Interviewer: The target is sarcosine oxidase, gamma subunit family protein, from a Porticoccaceae bacterium.

Target sequence: MTVMERVKMLNEPMRESPLIYFHDCASGNHLPKAGTYSSIDVAPKLVVREQHYWNHLNLRGDANAEDFFQAVSRILGISLPLEPGRYNSAVGKDGMIEHSLYWLGPDEWLLISQQSAKQLENKLRETLKGHVSITDVTGGQTLLSLSGDDDAIQTVLKKSSVYNFDAWESAGDLGGRCANTTFGKTSALVSNKKNGSYDLIIRRSFSDYFALWLLDAGREFGICILGPQVIQDKISTQS

Starting binder: MREEIKKMVKSMSEEEFREFEKFFDKIARMLEELLESKDLTEEEREMVKRVKKELNSAIVYVEWLWARA

Structure prediction before any mutation:
């Protein structure tokens, strides 16, 4: 069976996720640094990190309701994004990003949070009497970050989407631009970050395809994929 | 030189590696802020772009070594 035949098998009904394979490298020896894949034997130009330890929450509410806007600000520390293509973030007491809130539509947001849907729903329901819903969608999504060489990043993005990410202004410390748009043969919620990297939030059911797409799109540069055990520790920073 | 860097990275604790990433993230953000500045000449802007390119290469190299250690 050739490499191309193995790739074709990965595009059929799921047998094994490439991201599961990358993360499974620690299973034998329990090395906290394990769970990586490199597409080349020398230093790559790109890093892809999967970040497992976030809660993914769909938030719906009335953006015109003052109590909803104020509750989001008070409970999350975030000004509710009201315009297309915007996300805002807030840090917790330890100085690490605790919440990021992405505009998805006039009454819909994606919340990426260190707090659970149950904790946040309880807080919101104690404050709000109106029509609000919060739904835990963690099991259906995953978050990847793409970092490394700026030219390589842009080349991968240009290969992946017709959306003009070059038109985005630079991200601020606690917010930036986002777009839910085509990416390869699927879609991603793409966002820029202050350090020049990009976050990609994708449906978990497409994770195999997405990994293979990124490996192909970035093949001339090389990609290192970091496992979740290492990524979670590396993201927990204090300023 | 490279073997010494590999050895240093392999000996890092997770907390030490986190501090390394935090330090370089701060520098990356500073460089992006400079690129948005209207005060740079074209030559200065190209210099900042070169510095950022070298920083990103160094970060990726260390992260790659850490992941393999």
């Amino acid at each position: 069976m050739t490499v191309m035949e193995r790739v074709k098998m990965l595009n059929e009904p799921m047998r094994e996720s490439p991201l599961i394979y990358f993360h499974d490298c620690a299973s034998g020896n329990h090395l906290p640094k394990a769970g990586t894949y490199s597409s080349i034997d020398v230093a790559p130009k790109l890093v892809v990190r999967e970040q497992h330890y976030w809660n993914h929450l769909n938030l719906r509410g009335d953006a015109n309701a003052e109590d909803f806007f104020q509750a989001v600000s008070r409970i999350l520390g975030i000004s509710l994004p009201l315009e297309p293509g915007r996300y805002n973030s807030a840090v917790g007491k330890d100085g690490m990003i605790e919440h990021s809130l992405y505009w998805l539509g006039p009454d819909e947001w994606l919340l990426i949070s260190q707090q659970s849907a149950k904790q946040l729903e309880n807080k919101l329901r104690e404050t709000l009497k109106g029509h609000v819903s919060i739904t835990d969608v963690t099991g259906g999504q995953t978050l990847l970050s793409l970092s490394g060489d700026d030219d390589a990043i842009q080349t991968v993005l240009k290969k992946s989407s017709v959306y003009n990410f070059d038109a985005w202004e630079s991200a601020g410390d606690l917010g930036g631009r986002c777009a839910n748009t085509t990416f390869g043969k699927t879609s991603a919620l793409v966002s820029n970050k202050k350090n020049g990297s990009y976050d990609l939030i994708i449906r978990r059911s497409f994770s195999d395809y997405f990994a293979l797409w990124l490996l192909d799109a970035g093949r001339e540069f090389g990609i290192c994929i970091l496992g979740p055990q290492v990524i979670q520790d590396k993201i927990s920073t204090q300023s | 030189m490279r073997e010494e860097i590999k050895k240093m990275v392999k000996s890092m604790s997770e907390e030490e590696f986190r501090e390394f990433e935090k330090f370089f993230d701060k520098i990356a953000r500073m460089l992006e802020e400079l690129l948005e500045s209207k005060d740079l000449t074209e030559e200065e802007r190209e210099m900042v772009k070169r510095v950022k390119k070298e920083l990103n290469s160094a970060i990726v190299y260390v992260e790659w070594l850490w992941a393999r250690a």

Designer: Every structure and binding effect discussed here is computed rather than measured.

Interviewer: What does S13N+W64V do to the starting binder?

Designer: It is predicted to bind far worse. Binder S13 is a loop residue with no lasting target contact. W64, in helix 3, hydrogen-bonds to target S38 and rests against D41 through P44 and C224. The mutant cannot be placed reliably on the target, so there are no new contacts to compare and neither mutation can be singled out. The starting design remains the template.

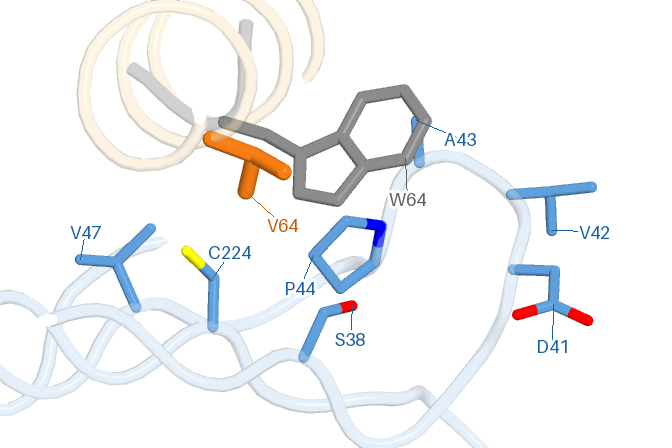
W64V laid onto the earlier pose near target S38, V42, P44 and C224, with the old side chain gray, the new one orange and target residues blue. Only one of the repeated predictions is pictured each time, with dashes for its possible hydrogen bonds; a bond that most other predictions lack is treated as absent in the text.

Interviewer: How about E32Q+S57L?

Designer: Predicted binding is stronger. In helix 2, binder E32 lies against target N195, close to the like charge of D150. Neutral Q32 hydrogen-bonds to target S170 instead. In helix 3, S57 has no steady partner, whereas L57 leans on target K45. Relief of repulsion and added nonpolar contact could both help, despite binder A67 losing its packing against target T36. This mutant becomes the template.

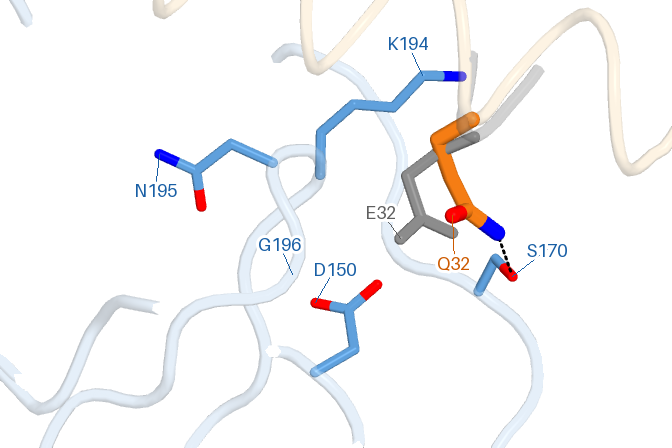
E32Q near target D150, S170, K194 and N195.

Interviewer: And K53Y+Y61W?

Designer: The predicted effect is strongly negative. In the template's helix 3, K53 forms a salt bridge with target D149, and Y61 sits against target A43. The mutant has no trustworthy pose. Losing the charge pair or fitting in a larger ring might be responsible, but the two are not separated. The template stands.

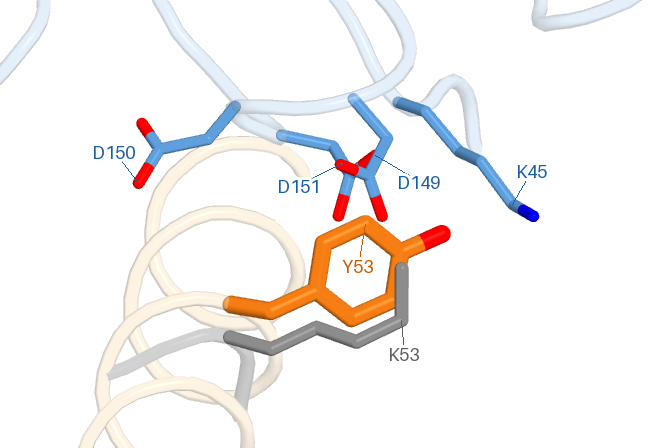
K53Y laid onto the earlier pose, near target K45, D149, D150 and D151.

Interviewer: What happens with R18K+V60H?

Designer: It badly underperforms in silico and is dropped. Binder R18 only grazes target Q229, but V60 nestles against target P44, K45, V47 and G148. No dependable pose emerges. I suspect that a bulkier, polar histidine suits valine's site poorly, though R18K may contribute.

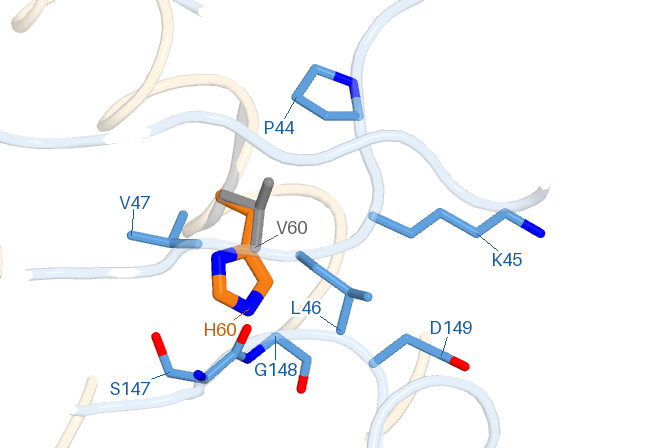
V60H laid onto the earlier pose, near target P44, K45, V47 and G148.

Interviewer: What about K52E+R68K?

Designer: By the model, it is much less likely to bind, so the template stays. Binder K52 forms a salt bridge with target D150, while R68, at the end of helix 3, has no regular partner. The mutant's placement is uncertain, but reversing the charge at 52 would plausibly turn attraction into repulsion.

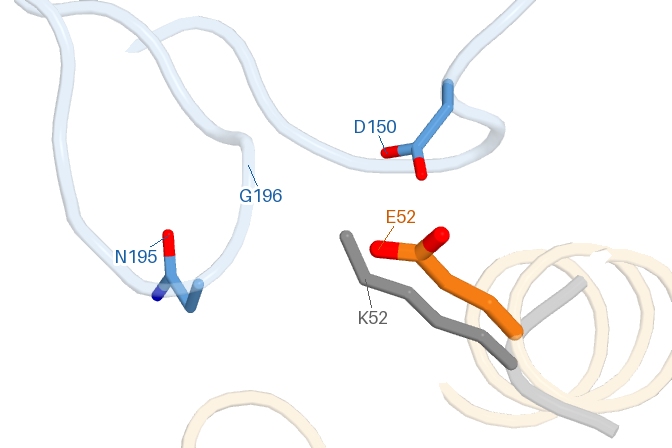
K52E laid onto the earlier pose, near target D150, N195 and G196.

Interviewer: How does E14A+R68A fare?

Designer: It is predicted to bind better and becomes the template. Neither original binder residue holds a steady contact. A14, early in helix 2, just brushes target I235 and Q238, and A68 stays free. Elsewhere, binder W64 gains contact with target T36, and W66 and A69 gain backbone hydrogen bonds to target K234. Trimming the long, charged side chains may let this target helix settle closer, though neither mutation can take sole credit.

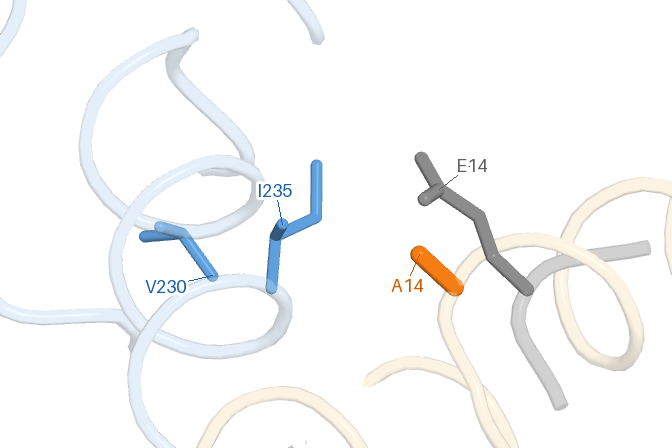
E14A near target V230 and I235.

Interviewer: What does L57I do?

Designer: Predicted binding is far weaker, and the template keeps leucine. Binder L57 rests on target K45, but I57 loses that contact. Added links from binder K53 to target D151 and from binder N56 to target D150 do not compensate. The two side chains are the same size, so shape probably matters: isoleucine branches nearer the backbone and may not reach the lysine's nonpolar stem.

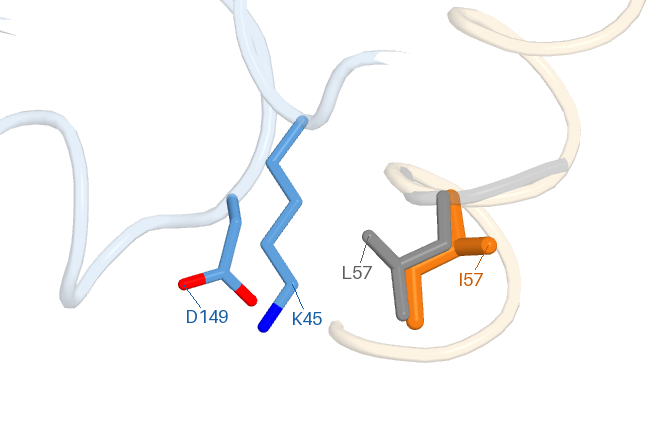
L57I near target K45 and D149.

Interviewer: And R18I?

Designer: This mutant outperforms the template in silico and replaces it. Neither arginine nor isoleucine at this helix 2 position makes a lasting target contact, and binder W64 loses its contact with target T36. The contacts do not explain the gain.

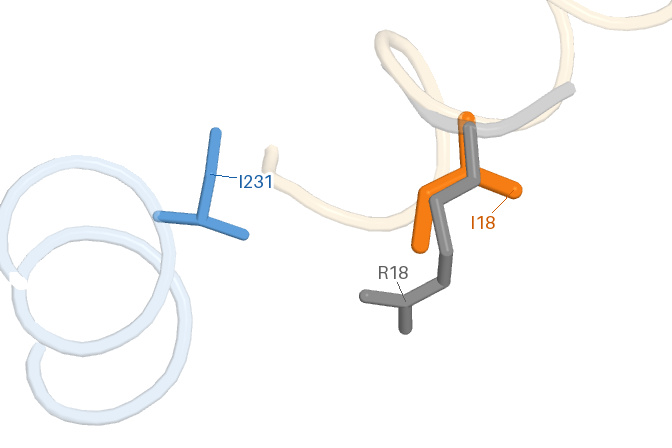
R18I near target I231.

Interviewer: What is the effect of D25K?

Designer: The predicted effect is sharply negative, so D25 stays. In helix 2, it hydrogen-bonds to target N195, which K25 hardly reaches. Binder R29 also loses its salt bridge to target D173, and binder E36 its hydrogen bond to target S170. The binder's Q32 and E36 gain packing on target L174, and its K53 pairs with target D151, but that is not enough. The short aspartate appears to help align this polar network.

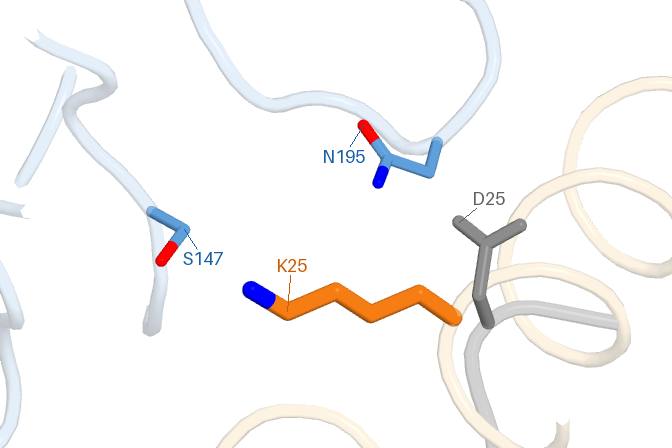
D25K near target S147 and N195.

Interviewer: What about W64V on its own?

Designer: Predicted binding is about the same, and the template is retained. Binder W64 covers target V42, A43, P44 and C224. With valine the pose shifts: V64 meets target Y37 and still touches C224, while binder E63 gains contact with target L226. That rearrangement may make up for the missing ring. It doesn't establish that S13N causes the drop in S13N+W64V, since the template differs.

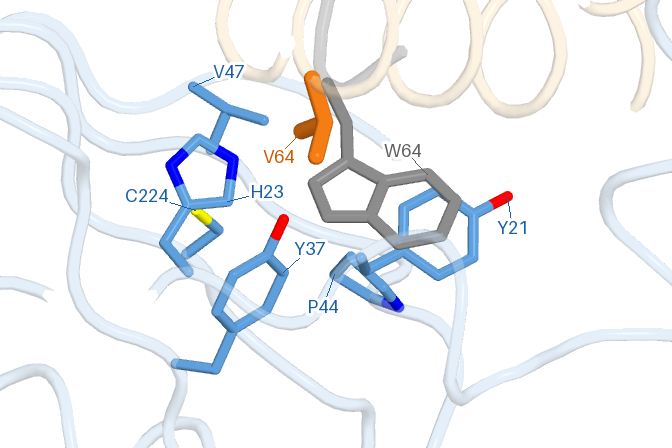
W64V with the old binder laid onto the new pose, near target Y37, P44, V47 and C224.

Interviewer: How does E21D+K52Q compare?

Designer: It is predicted to bind much worse and is set aside. In helix 2, the shorter D21 keeps the binder's salt bridge with target R49. Q52, however, loses the bridge to target D150 and finds no replacement. Together with the K52E mutant, this suggests that positive charge at 52 matters, although both mutants carry a second change.

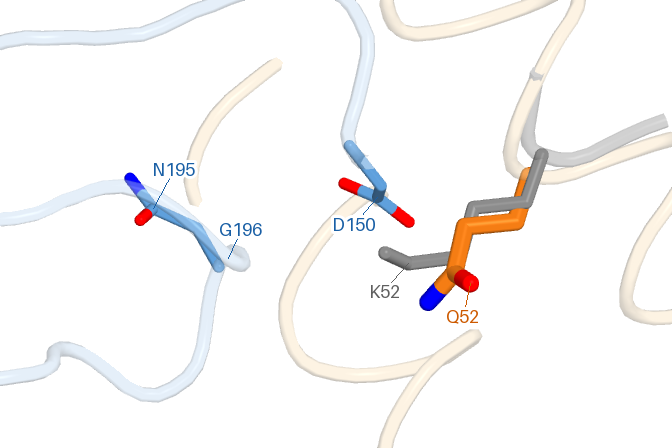
K52Q near target D150, N195 and G196.

Interviewer: And D25P+Y61M?

Designer: It underperforms by a wide margin in silico, leaving the template in place. Binder P25 gives up the hydrogen bond to target N195, and M61 only skims target A43, where tyrosine sits firmly. Binder W66 loses contact with target I231, while K53 gains packing on target D149. The lost bond echoes D25K, and proline may also distort helix 2, but Y61M could share the blame.

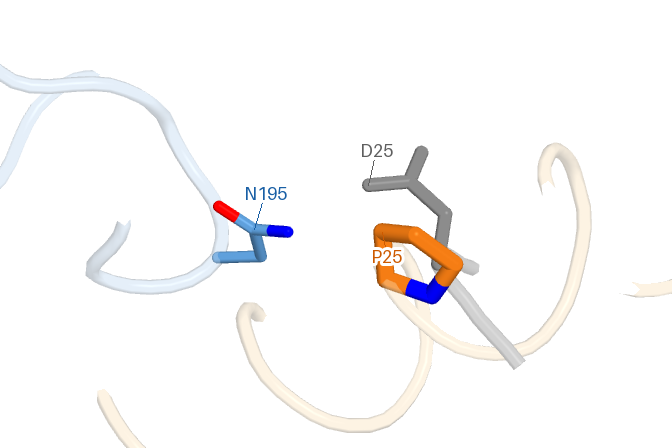
D25P near target N195.

Interviewer: What comes of A28Q+V60M?

Designer: The model makes it far less likely to bind, and neither mutation is kept. Binder A28 lies against target N195, and V60 against target P44, K45 and V47. Both replacements are longer, and no reliable pose is found. Crowding at either site is a reasonable guess, and at 60 it would fit the histidine mutant too.

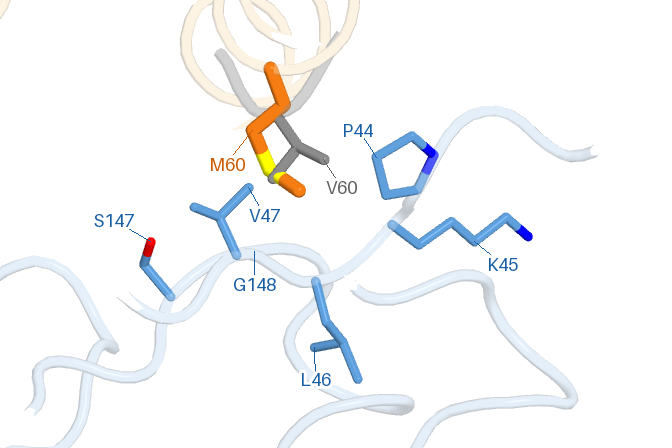
V60M laid onto the earlier pose, near target P44, K45, V47 and G148.

Interviewer: What does N56Q change?

Designer: Predicted binding is weaker, so asparagine stays. Binder N56, in helix 3, touches target G148 and hydrogen-bonds to target D150. Q56 keeps both interactions and adds contact with D149 and a bond to the D150 backbone, while binder K53 pairs with target D151. These extra contacts do not account for a loss. Holding a longer, more flexible side chain still may cost more than it earns.

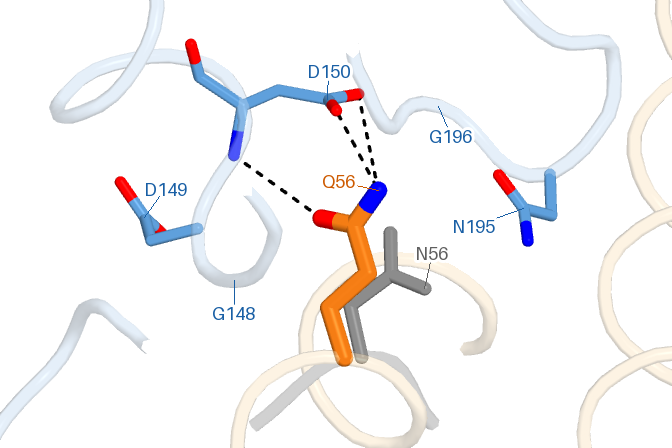
N56Q near target G148, D149 and D150.

Interviewer: How about A14R+K22E?

Designer: The predicted effect is negative, and the template holds. In its helix 2, A14 rests on target I235 and K22 on target M96. R14 instead forms a salt bridge with target D233, and E22 nearly lets go of M96. The pose shifts: binder K53 and L57 gain packing on target D149, but binder W66 loses its hold on target I231 and K234. The new bridge seems a poor trade for those contacts, though either mutation might drive the shift.

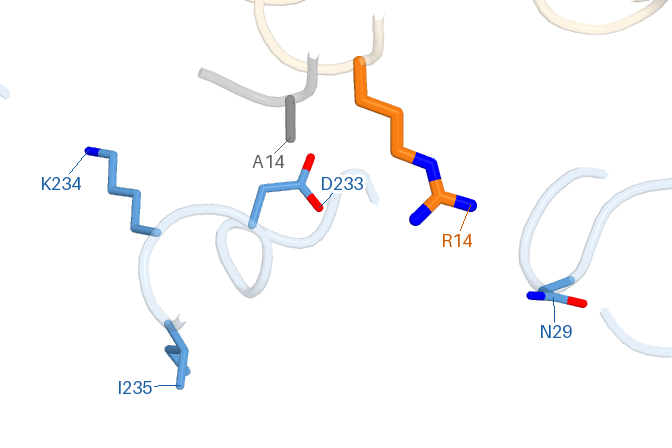
A14R near target D233, K234 and I235.

Interviewer: And V62A+A69K?

Designer: It is predicted to bind about as well as the template, which is kept. Binder position 62, in helix 3, has no steady target contact with either residue. The terminal A69 lightly touches target K234, whereas K69 has no partner, and binder W66 loses contact with target I231. Both mutated positions seem peripheral to the interface.

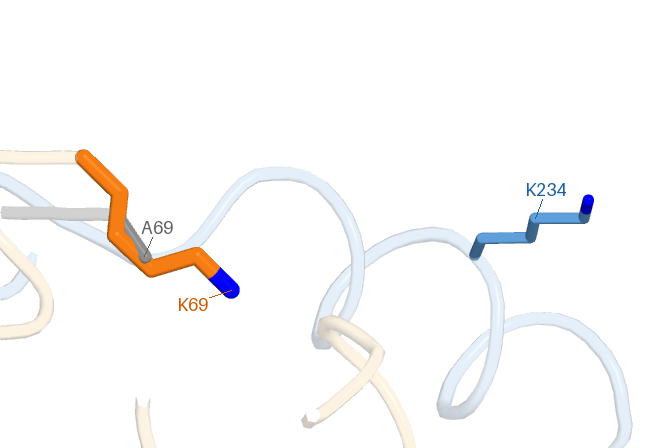
A69K near target K234.

Interviewer: Which design comes out best overall?

Designer: The one carrying E14A+R18I+E32Q+S57L+R68A. It is predicted to bind far better than the start, and its interface is modelled with confidence.

Final binder: MREEIKKMVKSMSAEEFIEFEKFFDKIARMLQELLESKDLTEEEREMVKRVKKELNLAIVYVEWLWAAA

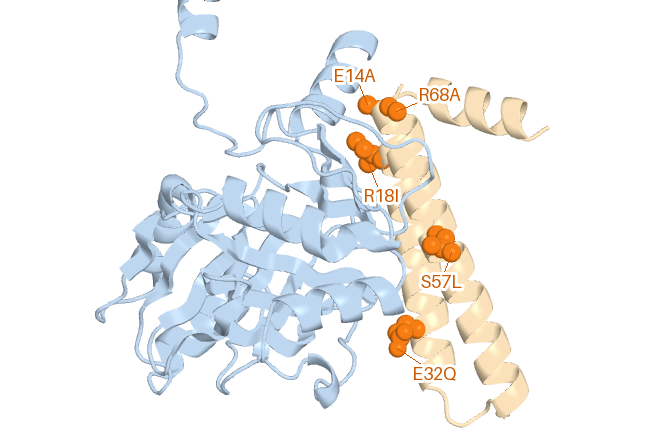
The whole final complex, with the target pale blue, the binder pale orange and side chains that differ from the start as orange spheres.

Interviewer: What does this target want from a binder?

Designer: The predictions favor a helix 3 that matches both charge and shape. Lysines at binder 52 and 53 meet target D150 and D149, with a short amide at 56 beside them and E63 pairing with target R49. Along target V42 to V47, they favor leucine at binder 57, compact valine at 60 and tyrosine at 61. Position 64 accepts tryptophan or, in the improved template, valine with a shifted pose.

In helix 2, they favor an acid at 21 facing target R49, aspartate at 25 and alanine at 28 against target N195, arginine at 29 for target D173, and neutral glutamine at 32 for target S170. Alanine at 14, together with W66 in helix 3, suits the target helix bearing I231, K234 and I235. Isoleucine is preferred over arginine at 18 for reasons that remain unclear.

They argue against acids near target D150, losing the D25 hydrogen bond, isoleucine at 57, and longer side chains at 14, 28, 56 or 60. The evidence at 14, 28, 32, 52, 53, 60 and 61 comes only from paired mutations, so it is less certain. An added salt bridge or hydrogen bond does not by itself mean stronger predicted binding.